# Redesigning a minibinder for a GNAT acetyltransferase

The target is a GNAT-family acetyltransferase from Eubacteriales, or possibly one domain of it.

Target sequence: MNIERNGLTWEIFDSIRRYADMQIYEKTDIIEALKNTLYSVVIYDRKKPVAIGRIVGDGRIAFFIKDVVVHPDYRNKHVGTMVVNELLDYIESCCCENPYIGLMAMPHTEEFYEKFGFIARPTERYGAGMICLNRRKV

Our starting minibinder has 84 residues: MEEVARAFLRALEEARADSARIPMELRIDGEPAYVFQVERDRFLRGAVKFYFYDADGREMQGLLFEEDGEWFGYALPRFPRRRR

Modelled complex:
Amino acid sequence: MNIERNGLTWEIFDSIRRYADMQIYEKTDIIEALKNTLYSVVIYDRKKPVAIGRIVGDGRIAFFIKDVVVHPDYRNKHVGTMVVNELLDYIESCCCENPYIGLMAMPHTEEFYEKFGFIARPTERYGAGMICLNRRKV
Amino acid sequence: MEEVARAFLRALEEARADSARIPMELRIDGEPAYVFQVERDRFLRGAVKFYFYDADGREMQGLLFEEDGEWFGYALPRFPRRRR
Repeated sequence: MNIERNGLTWEIFDSIRRYADMQIYEKTDIIEALKNTLYSVVIYDRKKPVAIGRIVGDGRIAFFIKDVVVHPDYRNKHVGTMVVNELLDYIESCCCENPYIGLMAMPHTEEFYEKFGFIARPTERYGAGMICLNRRKV
Repeated sequence: MEEVARAFLRALEEARADSARIPMELRIDGEPAYVFQVERDRFLRGAVKFYFYDADGREMQGLLFEEDGEWFGYALPRFPRRRR
């Protein structure tokens, strides 16, 4: 398997999310989102994209890991570990001394991220994560 | 790959440190790799990061990690060192 740095395209983003039965975005929204992405990785099995991940943030203080997606047929093949580690290696290469590194884990994935040192919130020291759902109609 | 990871871990234990200089020649995808440093990975528990020169003298970084009782690894060009 091969890792490609900054190789995430709208085609790969759209394709792998459809295989994983995830929310679909319009092509133009994906292209704009990727323009504002600090770093991305694609993992290939030969020529087939089988996992992706990306980072948004300011490149120094705050980093948010987004769109860690593994093709369903590859979920027990360590590719998720390769994605997350490569994203963390990028952050380490450019972050300040005490960066803020965050993500929103999908249900039942907390233990996977904990092996990299992520802390599931809330704790006594860290409050809950907060989301705002903007439900656009039609 | 397990033998290499064990050798790297032994070097770290002998150095009593999270980083150690070692000279070691490996083969990665059939090409020579001239390892000069190993360290414990900062994030992934039990993983070993290593740094080497490839056949063309290019500075590389790699990771060895264990998952479900099996060792895996990969290597890519070393990120530029950017500090503060």

The site centers on a helical stretch of the target that includes Thr81, Asn85, Leu88, Asp89 and Glu92, with Ile3, Arg5, His78, Lys115 and Phe116 around it. The binder meets it with strands and loops.

Every structure and binding effect here is computed; nothing has been measured. Each round tests substitutions against the baseline, the best design so far.

## Round 1

We begin with Phe43→Tyr + Met60→Tyr + Phe79→Leu. Phe43, in a loop, rests on the target's Leu88, and Met60 has no steady contact. Phe79, in another loop, spreads across the target's Arg5, Tyr39, Glu86, Asp89, Tyr90 and Ser93.

Per the model, binding moves upward, and this becomes the baseline. Tyr43 packs against the target's Leu88, Glu92, Ile101 and Phe116 and hydrogen-bonds to Glu92, while Leu79 keeps only Arg5, Asp89 and Ser93. Tyr60 stays uninvolved. A hydroxyl-tipped ring plausibly suits a greasy patch edged by an acid, though the credit cannot be divided.

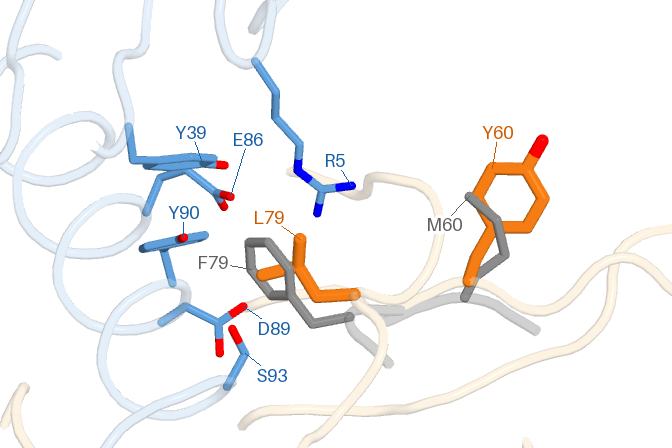
Phe79→Leu and Met60→Tyr near the target's Arg5, Asp89 and Ser93, with old side chains gray, new ones orange and target residues blue. Throughout, dashed lines are the polar contacts of just the one model drawn; the description keeps to bonds found in a majority of the models.

## Round 2

Next is Leu63→Tyr + Arg82→Trp + Arg84→Trp. Leu63, on a strand, touches the target's Asn85. In the binder's tail, Arg82 contacts the target's Ser93 and Cys94 near the like-charged Arg60, while Arg84 forms a salt bridge with Glu92 and touches Glu97.

In this model, the changes leave the binder worse at binding. Tyr63 shifts to the target's Asp89, Trp82 keeps the Ser93 and Cys94 contacts, and Trp84 moves to Arg60. Losing the salt bridge may contribute.

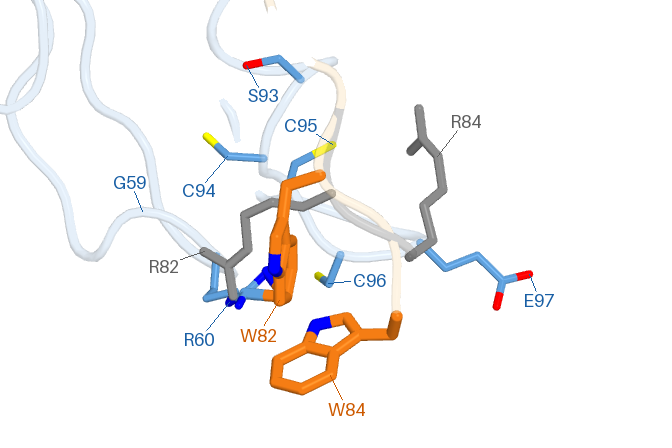
Arg82→Trp and Arg84→Trp beside the target's Arg60, Ser93, Cys94 and Glu97.

## Round 3

Tyr43→His + Tyr74→Phe replaces two tyrosines. Tyr43 covers the target's Leu88 patch and bonds to Glu92; Tyr74, on a strand, packs against Ile3 and Met82 and hydrogen-bonds to Asn85.

Predicted engagement wanes. His43 no longer reaches the target's Ile101 or Phe116, and both hydrogen bonds disappear, although the binder's Asp41 picks up Asn85. Either hydroxyl could matter.

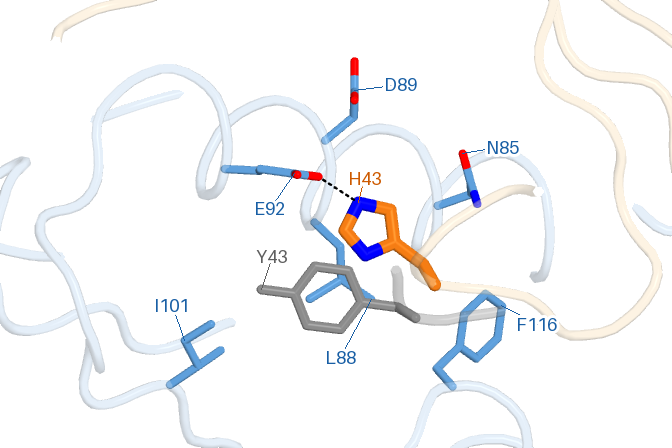
Tyr43→His among the target's Leu88, Glu92, Ile101 and Phe116.

## Round 4

Gln61→Glu + Leu79→Lys introduces opposite charges. Gln61 hydrogen-bonds to the target's Asp89, and Leu79 touches Arg5, Asp89 and Ser93.

Relative to the baseline, modelled binding moves downward. Glu61 forms a salt bridge with the target's Arg5 but sits near Asp89; Lys79 pairs with Glu86 and Asp89 but sits near Arg5. On this mixed-charge surface, each attraction brings a repulsion, which may favor neutral side chains.

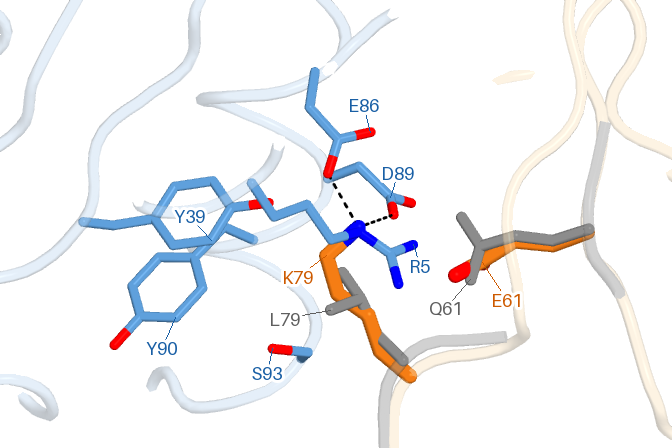
Leu79→Lys and Gln61→Glu near the target's Arg5, Glu86 and Asp89.

## Round 5

Now comes Phe65→Asn + Phe72→Asp + Leu79→Thr. The phenylalanines sit on strands, Phe65 against the target's Thr81 and Met82, and Phe72 against His78. Leu79 lies by Arg5.

The variant appears much worse at binding in this model, and no reliable pose emerges. Swapping these hydrophobic residues for small polar ones probably strips away packing surface, but there are no contacts to check.

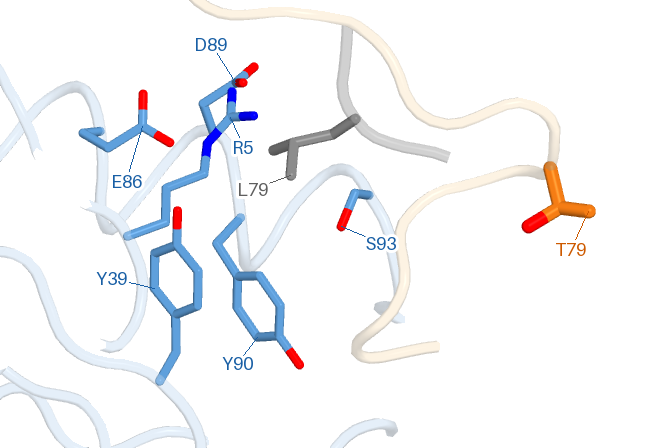
Leu79→Thr by the target's Arg5, Asp89 and Ser93, with the variant overlaid on the baseline pose.

## Round 6

Here we have Tyr43→Pro + Glu67→Gln + Leu79→Met. Tyr43 and Leu79 hold their round 1 contacts. Glu67, on a strand, packs against the target's Lys77 and His78, hydrogen-bonds to Thr81 and the His78 backbone, and forms a salt bridge with Lys115.

Computed engagement weakens. Pro43 touches only the target's Asn85 and Phe116, Gln67 loses Thr81 and Lys115, and the binder's Arg84 lets go of Glu92. Met79 extends to the target's Tyr39 and Tyr90, apparently without offsetting those losses.

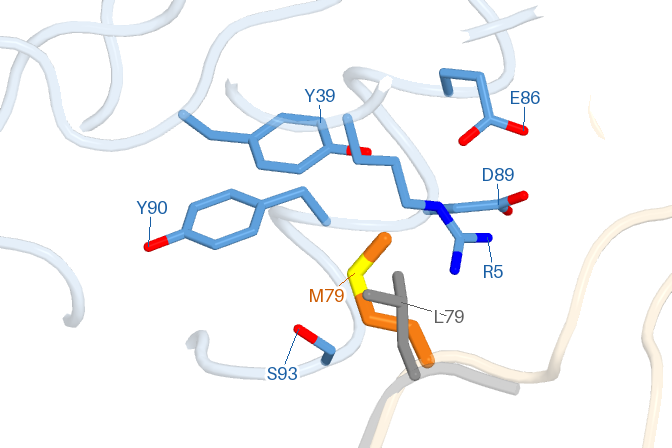
Leu79→Met among the target's Arg5, Tyr39, Asp89 and Tyr90.

## Round 7

The pair is Arg42→Gln + Phe65→Tyr. Arg42, in a loop, forms a salt bridge with the target's Glu92, while Phe65 lies on Thr81 and Met82.

Binding, per the model, goes down. Gln42 only grazes the target's Glu92, and Tyr65 keeps Thr81 but loses Met82. The missing charge is a likely cost, and the added hydroxyl finds no partner.

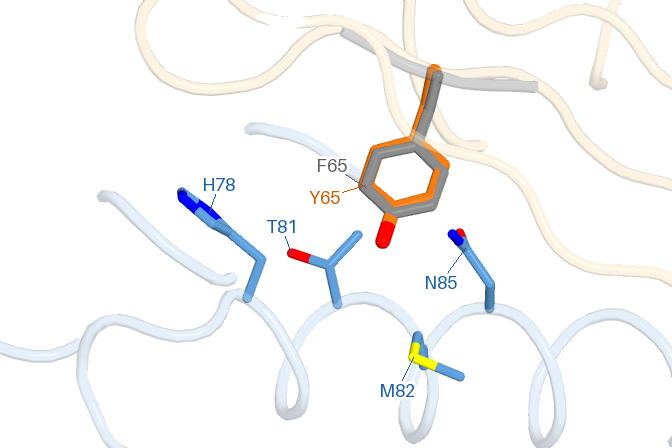
Phe65→Tyr beside the target's His78, Thr81 and Met82.

## Round 8

Tyr74→Ile + Arg84→Ile removes Tyr74's hydrogen bond to the target's Asn85 and Arg84's salt bridge to Glu92.

In this model, the pair leaves the binder far worse at binding. Ile74 still touches the target's Ile3 and Met82, while Ile84 moves to Arg60. The binder's unchanged Tyr43 also loses packing against the target's Glu92 and Ile101, suggesting that the disturbance spreads beyond the substituted positions.

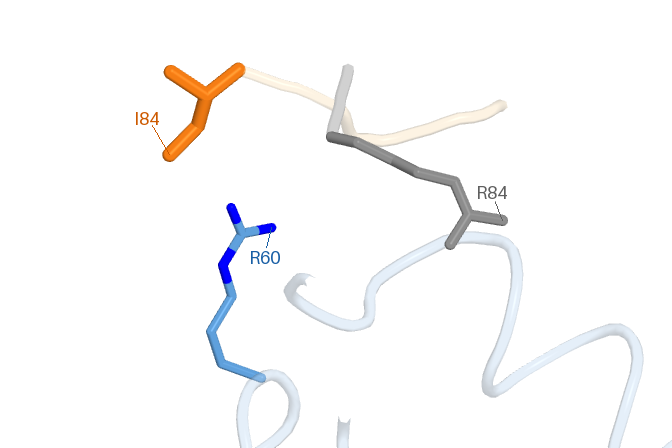
Arg84→Ile near the target's Arg60, with the earlier binder overlaid on the new pose.

## Round 9

This round tests Tyr43→Trp + Glu67→Trp + Arg84→His. Tyr43 and Arg84 both engage the target's Glu92, and Glu67 links His78, Thr81 and Lys115.

Engagement is predicted to wane. Trp43 still bonds to the target's Glu92 but misses Phe116. Trp67 packs against Asn76, Lys77 and His78, and His84 against Cys96 and Glu97. Salt bridges from binder positions 42, 67 and 84 all vanish, and the new rings seem unable to compensate.

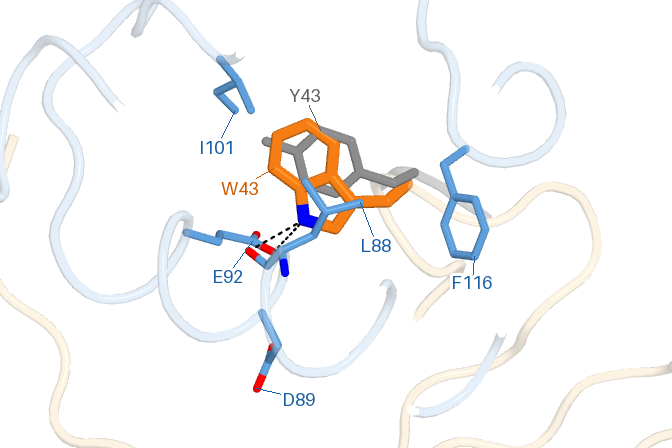
Tyr43→Trp among the target's Leu88, Glu92, Ile101 and Phe116.

## Round 10

Next, Tyr43→Asn + Arg82→Leu. Tyr43 spans the target's Leu88, Glu92, Ile101 and Phe116; Arg82 touches Cys94 and makes a backbone hydrogen bond with Ser93.

Modelled binding falls below the baseline. Leu82 preserves both contacts, whereas Asn43 reaches only the target's Leu88. That points toward the missing ring, though it is not tested alone.

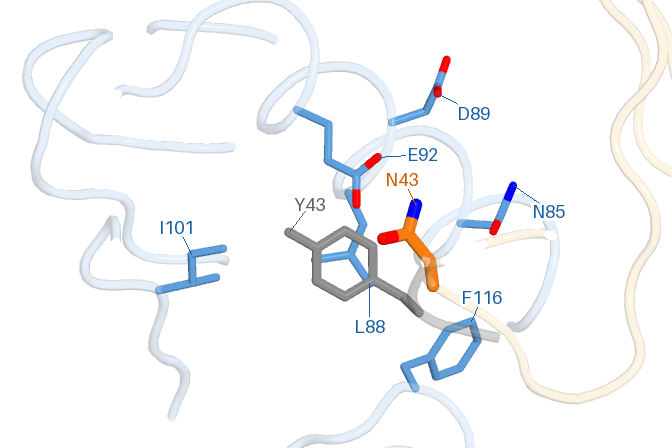
Tyr43→Asn near the target's Leu88, Glu92 and Phe116.

## Round 11

The substitutions are Leu44→Ile + Phe72→Leu + Arg84→Pro. Leu44, in a loop, rests on the target's Lys115 and Phe116, Phe72 on His78, and Arg84 on Glu97 while pairing with Glu92.

The model makes this binder much worse at binding. Ile44 trades the target's Lys115 for Asn85, Leu72 stays on His78, and Pro84 keeps Glu97 and bonds to Arg60 through its backbone. The salt bridge is gone, but the contacts alone do not explain so large a drop.

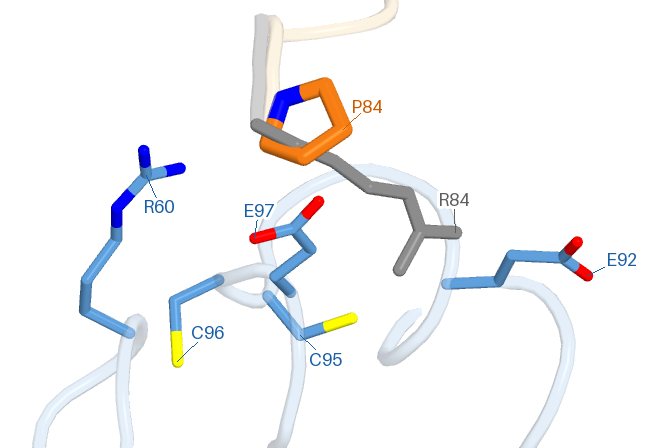
Arg84→Pro near the target's Arg60, Glu92 and Glu97.

## Round 12

Now for Phe72→Arg + Pro80→Phe + Arg82→Phe. Phe72 lies against the target's His78, Pro80 brushes Ser93, and Arg82 contacts Ser93 and Cys94.

Predicted engagement wanes sharply, with no dependable pose to inspect. A charge may be a poor replacement for the ring at 72, or the new phenylalanines may disrupt the tail.

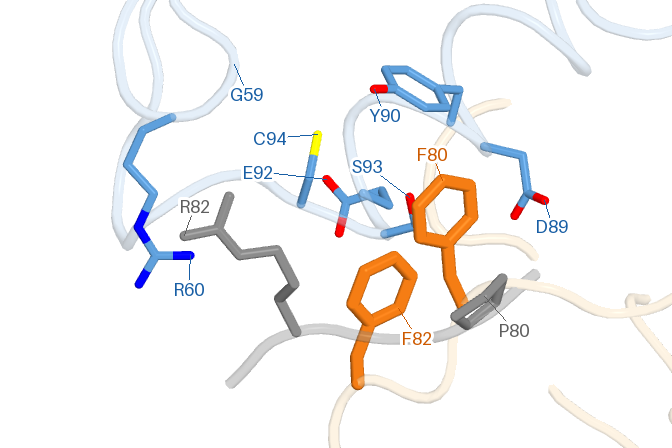
Arg82→Phe and Pro80→Phe near the target's Ser93 and Cys94, with the variant overlaid on the baseline pose.

## Round 13

Asp41→Ser + Leu76→Val shrinks two side chains. Asp41, in a loop, grazes the target's Asn85, and Leu76, on a strand, packs against Ile3 and Arg5.

Per the model, binding moves upward, giving a new baseline. Ser41 has no steady contact. Val76 adds the target's Glu86, and the binder's Tyr74 now packs and hydrogen-bonds there too, while Tyr43 loses Ile101.

Valine may let the strand settle closer, and removing an acid may help near an acidic helix. The Tyr74 bond is not sufficient by itself, since it also forms in rounds 2 and 6.

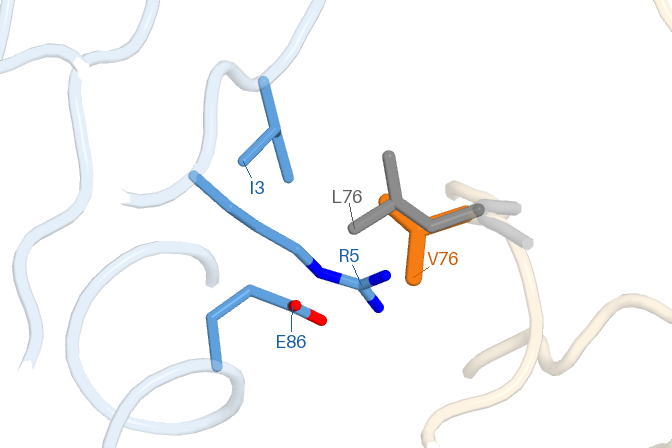
Leu76→Val against the target's Ile3, Arg5 and Glu86.

## Round 14

Glu13→Arg + Phe72→Tyr combines a helix residue that has no steady target contact with the ring on the target's His78.

In this model, the binder appears no better or worse at binding, so the baseline stays. Arg13 remains uninvolved and Tyr72 keeps the same packing, suggesting there is room for a hydroxyl.

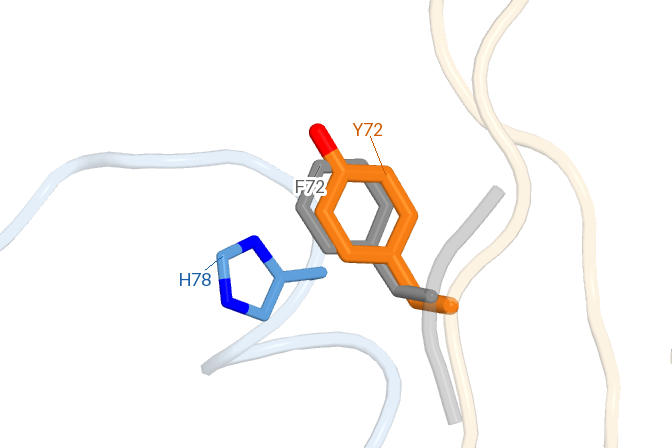
Phe72→Tyr beside the target's His78.

## Round 15

This variant carries Glu67→Arg + Arg82→His + Arg83→Gln. Glu67 bonds to the target's His78, Thr81 and Lys115. Arg82 and Arg83 use their backbones to bond to the target's Ser93 and Arg60, respectively.

Computed engagement drops steeply, and the model cannot place the binder with confidence. Reversing the charge opposite the target's Lys115 is a natural suspect, although the tail also loses positive charge.

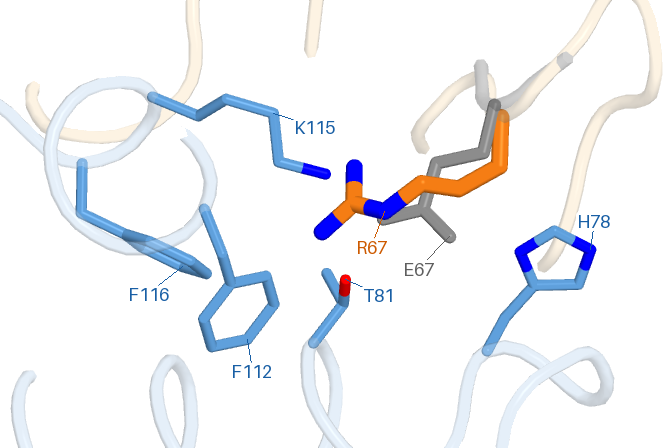
Glu67→Arg near the target's His78, Thr81 and Lys115, with the variant overlaid on the baseline pose.

## Round 16

Here the set is Phe72→Tyr + Gly73→Ala + Pro80→Ala. Phe72 touches the target's His78, Gly73 has no steady contact, and Pro80 skims Ser93.

Modelled binding moves neither up nor down, and the baseline stands. The contacts are essentially unchanged, consistent with mild substitutions being tolerated here.

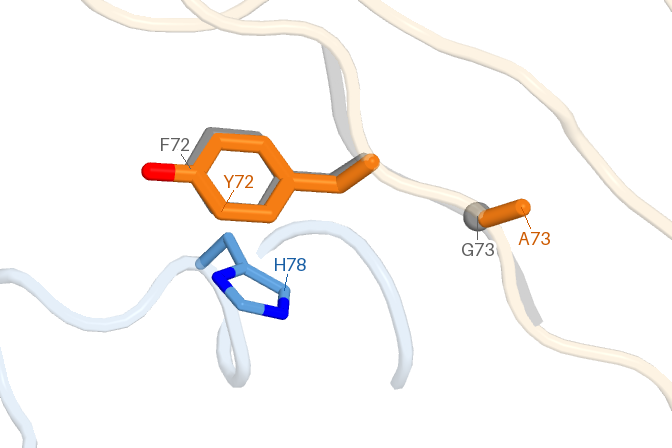
Phe72→Tyr and Gly73→Ala near the target's His78.

## What this target wants

The best design comes from round 13 and carries Asp41→Ser + Phe43→Tyr + Met60→Tyr + Leu76→Val + Phe79→Leu. It is predicted to bind better than the start, with a confidently modelled interface.

Its sequence: MEEVARAFLRALEEARADSARIPMELRIDGEPAYVFQVERSRYLRGAVKFYFYDADGREYQGLLFEEDGEWFGYAVPRLPRRRR

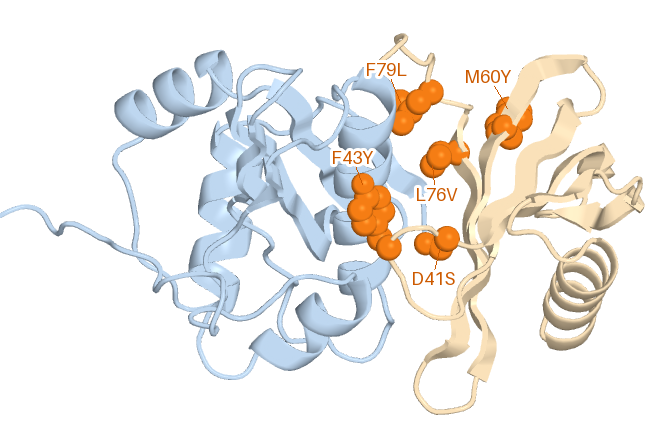
The whole final complex, with the target pale blue, the binder pale orange and side chains that differ from the start as orange spheres.

Because substitutions come in groups, each preference is an inference. The predictions favor tyrosine at binder position 43, covering the target's Leu88 and Phe116 while bonding to Glu92, and at 74, covering Ile3 and Met82 while bonding to Asn85 and Glu86.

They favor hydrophobic packing around those anchors: binder Leu44 on the target's Phe116, Leu63 on Asn85, Phe65 on Thr81, phenylalanine or tyrosine at 72 on His78, and Val76 and Leu79 by Arg5. Charges do best with clear partners, namely binder Arg42 and Arg84 with the target's Glu92, and Glu67 with Lys115. The target's Asp89 is met by the binder's Lys49 and neutral Gln61.

The predictions argue against trading those salt bridges for bulk, replacing the packing rings with polar or charged side chains, and adding charges at binder positions 61 and 79, where the target's Arg5 and Asp89 pull in opposite directions.